Nanobody substitutions against Burkholderia ambifaria acylphosphatase

The target is acylphosphatase from Burkholderia ambifaria, a small enzyme that hydrolyses acyl phosphates.

Target sequence: MSRNELDERIETYYVRVRGVVQGVGFRHATVREAHALKLRGWVANLEDGSVEAMIQGPGAQIDRMLAWLRHGPPAARVTEVTFEERLIERRFDRFQQQ

Starting nanobody (VHH) sequence: QVQLVESGGGLVQPGGSLRLSCVASGFPFSDFPFRAMGWFRQAPGKEREGLSRISLGSDGATSYSDSVKGRFTISRDNAKNTVYLQMNSLKPEDTAVYYCARSLASATSWSQYVFWGQGTQVTVSS

The site on the target spans a helical stretch from G59 to R70, the strand residues E11, Y13, F83 and E85, and nearby loop residues such as D7 and R9. Both chains are numbered sequentially, with no antibody numbering scheme. All structures and outcomes here are computed, not measured, and real binding may differ. Each candidate is compared with the baseline, the best design up to that point.

If the binder takes on L104Y, its engagement with the target will likely be greatly impaired. L104, in CDR3, rests against the target's E85, and with tyrosine the binder has no reliable placement. The ring may be too bulky for this spot beside the strands.

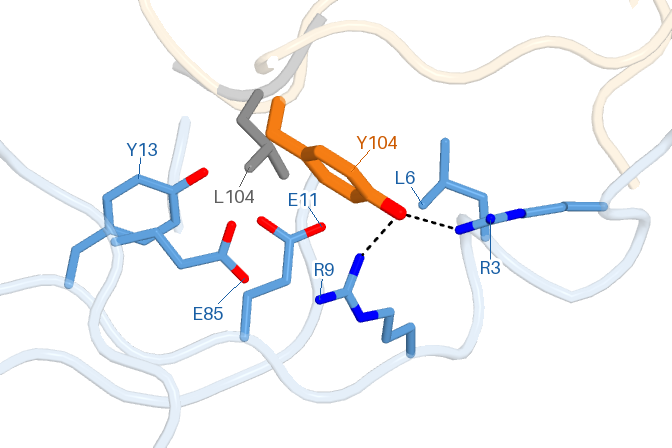
L104Y, with the old side chain gray, the new one orange, and target residues including R9, E11, Y13 and E85 blue. Dashes in these pictures mark polar contacts in a single prediction; some don't hold up in repeat predictions, and the text doesn't count them.

Binding after R102K is predicted to be worse than that of the baseline. R102, in CDR3, only grazes the target's E11, yet lysine leaves the binding mode uncertain. Since the charge is retained, arginine's reach or its broad guanidinium group may be what matters.

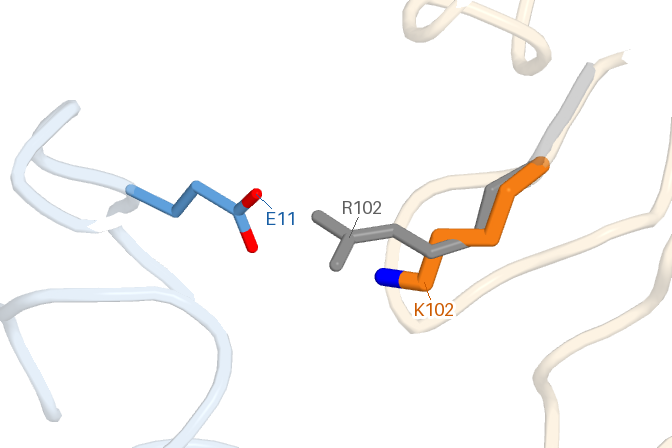
R102K laid onto the baseline pose, beside target E11.

The binder bearing R35N is expected to engage the target far less tightly than the baseline does. R35, in CDR1, forms salt bridges with the target's E11 and D63 and a hydrogen bond to the backbone of its G59. No dependable complex emerges with asparagine, which is neutral and probably too short to link strand and helix.

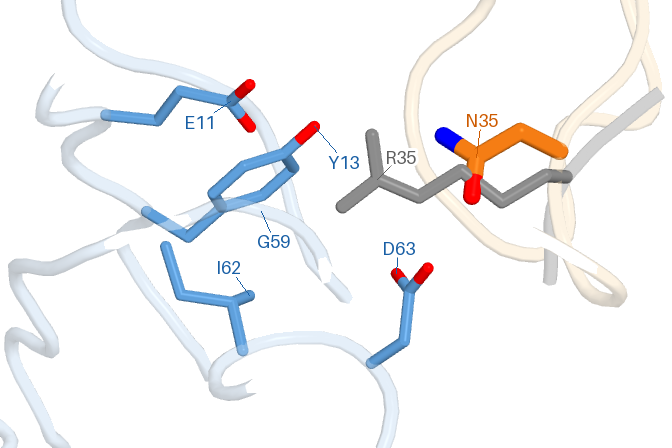
R35N with target E11, Y13, G59, I62 and D63.

F32Q, compared with the baseline, is predicted to reduce affinity. F32, in CDR1, lies against the target's A60 near the start of the helix, while the glutamine variant cannot be placed with confidence. A polar amide is presumably a poorer cover for that small nonpolar surface.

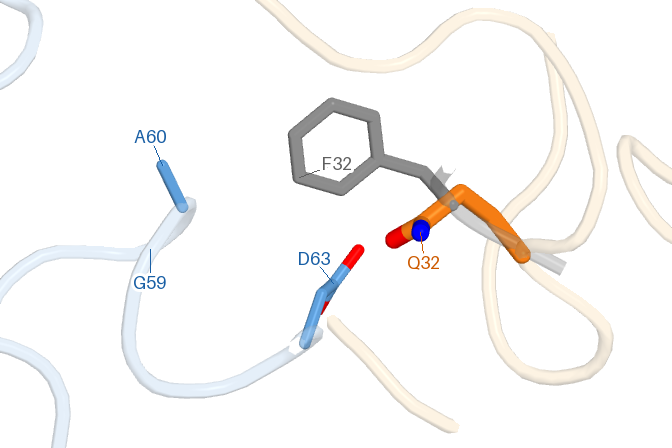
F32Q laid onto the baseline pose, with target G59, A60 and D63.

If the binder takes on S106E, its engagement will likely be impaired. S106, in CDR3, sits against the target's F83, and with glutamate the binder's position becomes uncertain. A larger, charged side chain plausibly fits badly beside the aromatic ring.

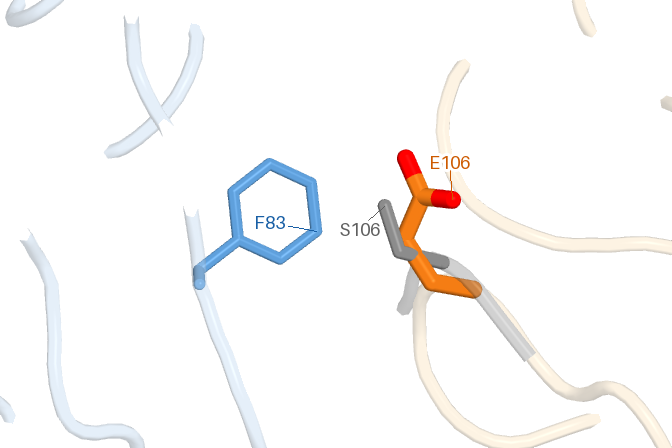
S106E beside target F83.

Binding after L104A is predicted to be better than that of the baseline. Where leucine leaned on the target's E85, alanine just brushes Y13 and E85. Elsewhere, the binder's R102 gains a salt bridge with target E11, and its framework residue V2 loses contact with target D7. Removing bulk may let CDR3 settle where R102 can reach its partner. L104A is carried forward.

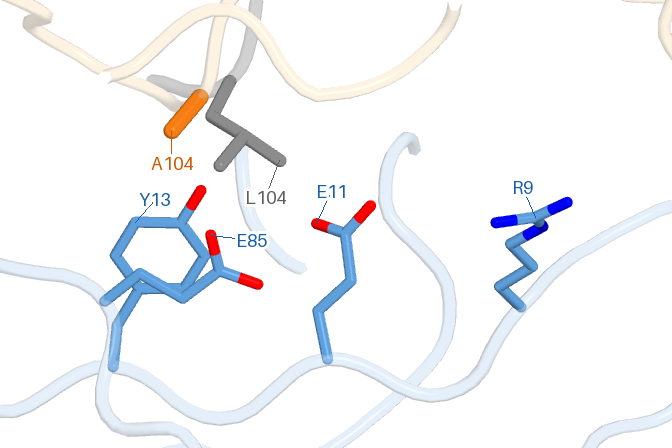
L104A with target R9, E11, Y13 and E85.

The binder bearing V114R is expected to engage the target far more tightly than the baseline does. V114, in CDR3, touches the target's R9 in the starting design but has no consistent partner in the current baseline. Arginine forms a salt bridge with target E85, and the binder's R35 and A104 gain close contacts with target D63 and E85, respectively. Pairing a long, positive side chain with an available carboxylate probably accounts for the gain. V114R joins L104A in the baseline.

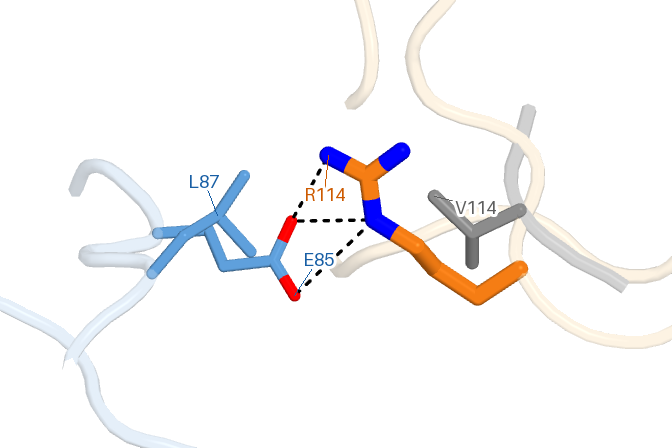
V114R with target E85 and L87.

R102P, compared with the baseline, is predicted to reduce affinity sharply. The salt bridge to the target's E11 disappears, proline makes no lasting contact, and the binder adopts a different pose. Besides removing the guanidinium group, proline restricts the backbone and may reshape CDR3.

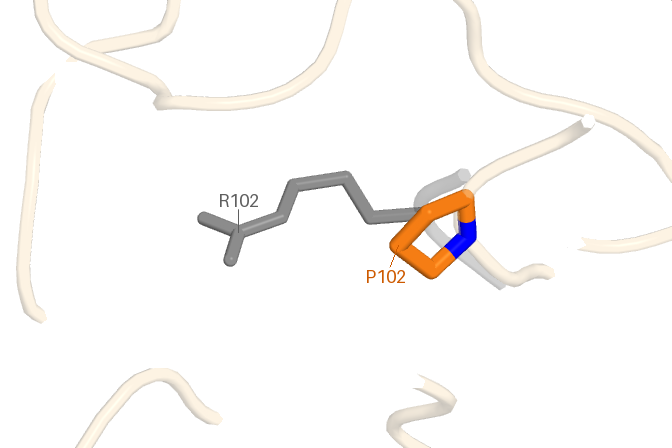
R102P, with the baseline binder laid onto the new pose and no target residue near enough to draw.

If the binder takes on F32S, its engagement will likely be severely impaired. In this baseline F32 covers the target's G59 and A60, whereas serine only skims D63. The binder shifts, losing the contact of its P33 with target D63, the backbone hydrogen bond from its F34 to D63, and the contact of its A104 with target E85. The ring thus appears to help seat its neighbours.

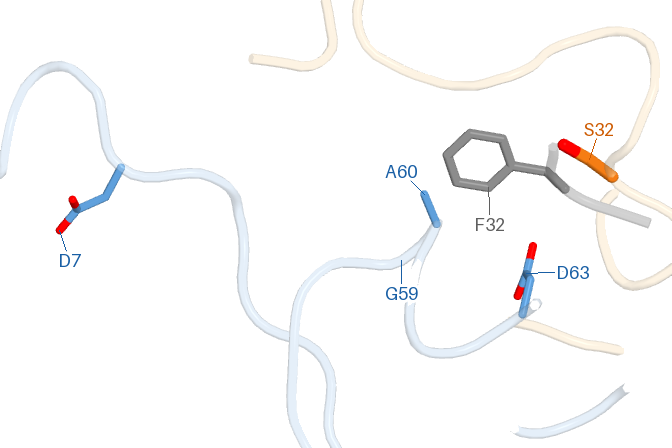
F32S with target D7, G59, A60 and D63.

Binding after F32I is predicted to be much worse than that of the baseline. The ring lying over the target's G59 and A60 is gone, and no trustworthy pose results. Isoleucine is also hydrophobic, so the failure suggests that shape counts: a flat ring may fit this end of the helix as branched or polar side chains cannot.

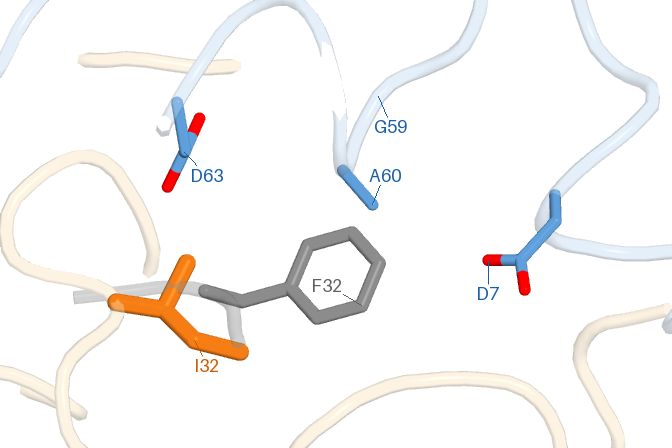
F32I laid onto the baseline pose, with target D7, G59, A60 and D63.

The binder bearing F34D is expected to engage the target far less tightly than the baseline does. F34, in CDR1, nestles among the target's D63, L66, A67, R70 and F83, and its backbone hydrogen-bonds to D63. The aspartate variant has no reliable placement, probably because it strips away nonpolar packing and brings a negative charge close to D63.

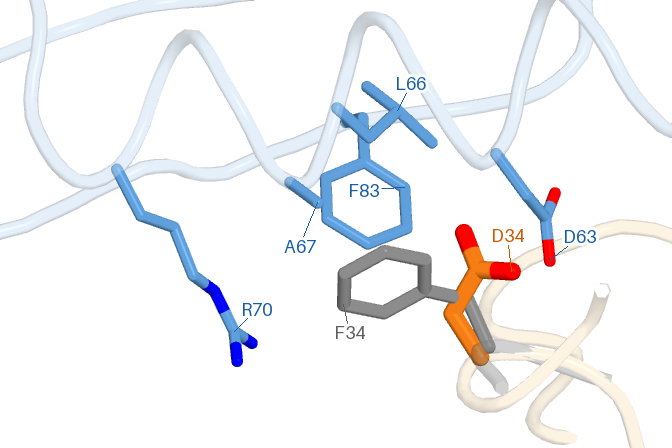
F34D laid onto the baseline pose, with target D63, L66, A67, R70 and F83.

R35Q, compared with the baseline, is predicted to reduce affinity greatly. Glutamine cannot reproduce the salt bridges to the target's E11 and D63, and the modelled complex becomes uncertain. Both neutral amides fail here, which points to a need for arginine's charge, perhaps along with its length.

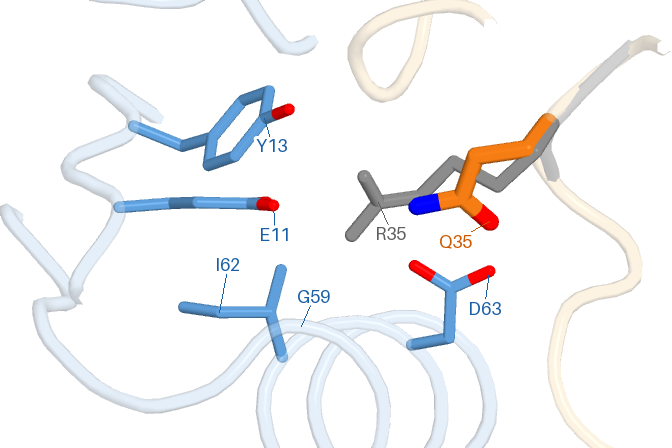
R35Q laid onto the baseline pose, with target E11, Y13, G59, I62 and D63.

If the binder takes on A104R, its engagement will likely be greatly impaired. Alanine simply rests on the target's E85, while arginine adds a salt bridge and a backbone-to-backbone hydrogen bond with it. However, the pose shifts. The binder's A105 and S106 pick up target E84 and T82, its F32 leaves target G59 and A60 for D63, and its P33 loses D63. As with tyrosine and leucine, bulk at 104 seems to compromise the overall fit, here outweighing attractive local bonds.

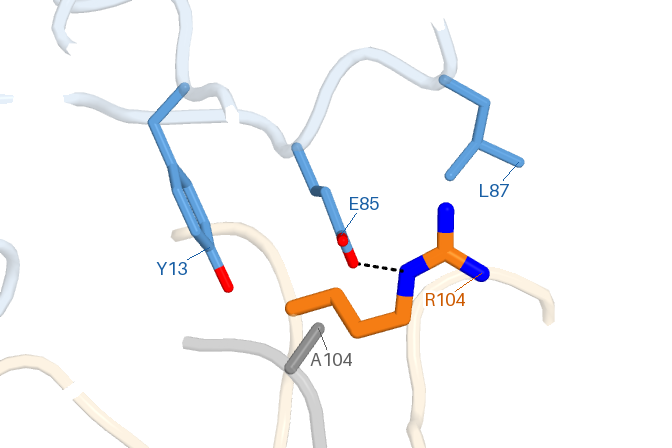
A104R with target Y13, E85 and L87.

Binding after S106G is predicted to be better than that of the baseline. Glycine keeps only a trace of serine's contact with the target's F83, while the binder's R114 gains a backbone hydrogen bond to target R9. Given the loss with glutamate, minimal bulk or extra backbone freedom may help CDR3 settle. S106G is carried forward.

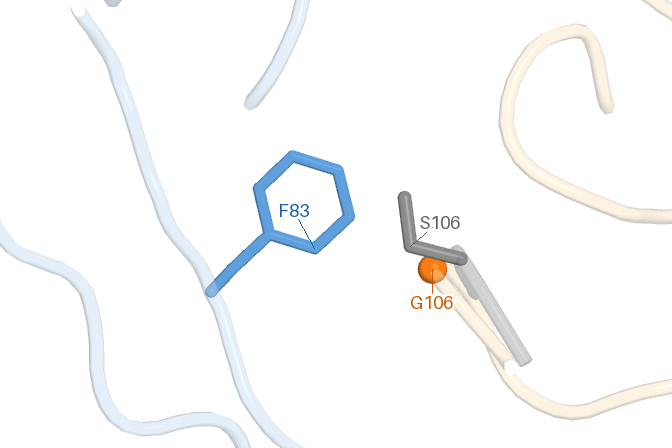
S106G beside target F83.

The binder bearing F32R is expected to engage the target less tightly than the baseline does. Arginine keeps contact with the target's A60 but not G59. Target D63 also loses its packing with the binder's P33 and R35 and its hydrogen bond from the F34 backbone. Arginine seems to be only a partial stand-in for the ring.

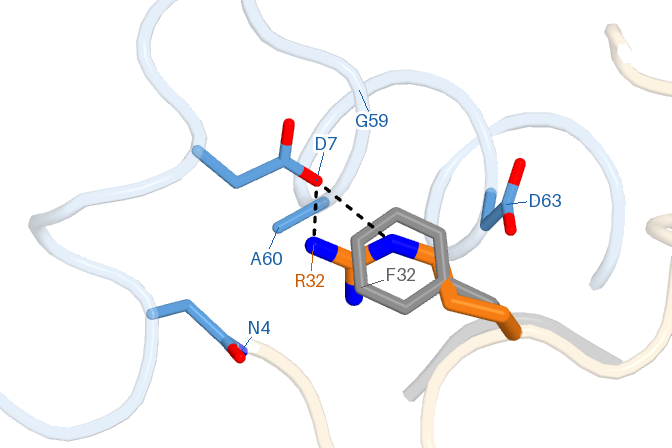
F32R with target N4, D7, G59, A60 and D63.

F34S, compared with the baseline, is predicted to reduce affinity steeply. The ring's broad contact with the target's helix and F83 shrinks to a light touch on D63 and F83, and the binder's R114 loses its hydrogen bond to target R9. Since neutral serine fails as aspartate does, the missing hydrophobic bulk is the likely common cause.

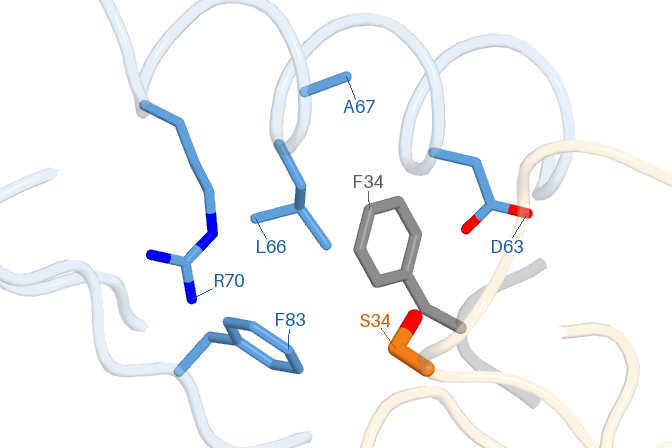
F34S with target D63, L66, A67, R70 and F83.

The best design overall is L104A/S106G/V114R. Its interface is modelled with confidence, and it is predicted to bind far better than the starting nanobody.

Final sequence: QVQLVESGGGLVQPGGSLRLSCVASGFPFSDFPFRAMGWFRQAPGKEREGLSRISLGSDGATSYSDSVKGRFTISRDNAKNTVYLQMNSLKPEDTAVYYCARSAAGATSWSQYRFWGQGTQVTVSS

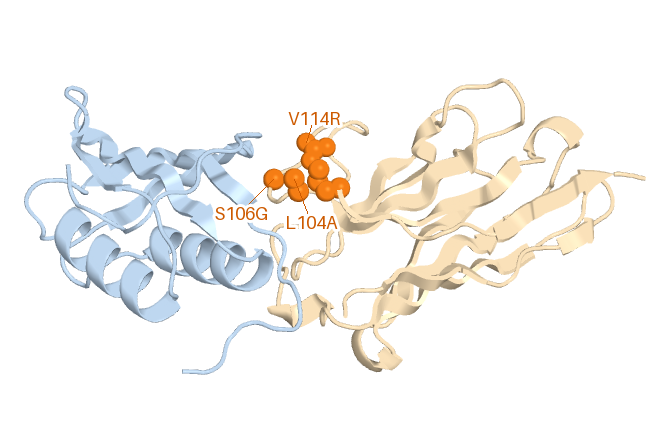
The final complex, with the target pale blue, the binder pale orange, and the side chains that differ from the start as orange spheres.

The predictions favor a binder that meets this target's helix with aromatic rings and its acidic residues with arginines. In the binder's CDR1, F32 covers target G59 and A60, F34 fills the space between the helix and target F83, and R35 bridges target E11 and D63. In CDR3, R102 pairs with target E11 and R114 with target E85. The binder's A105 also contacts target Y13 and F83, though no candidate tests it. On either side of it, small residues are favored: alanine at 104 and glycine at 106. The changes to avoid are replacing either phenylalanine, exchanging R35 or R102 (even for lysine at 102), placing an acid at 106, and adding bulk at 104, even when that offers a new salt bridge.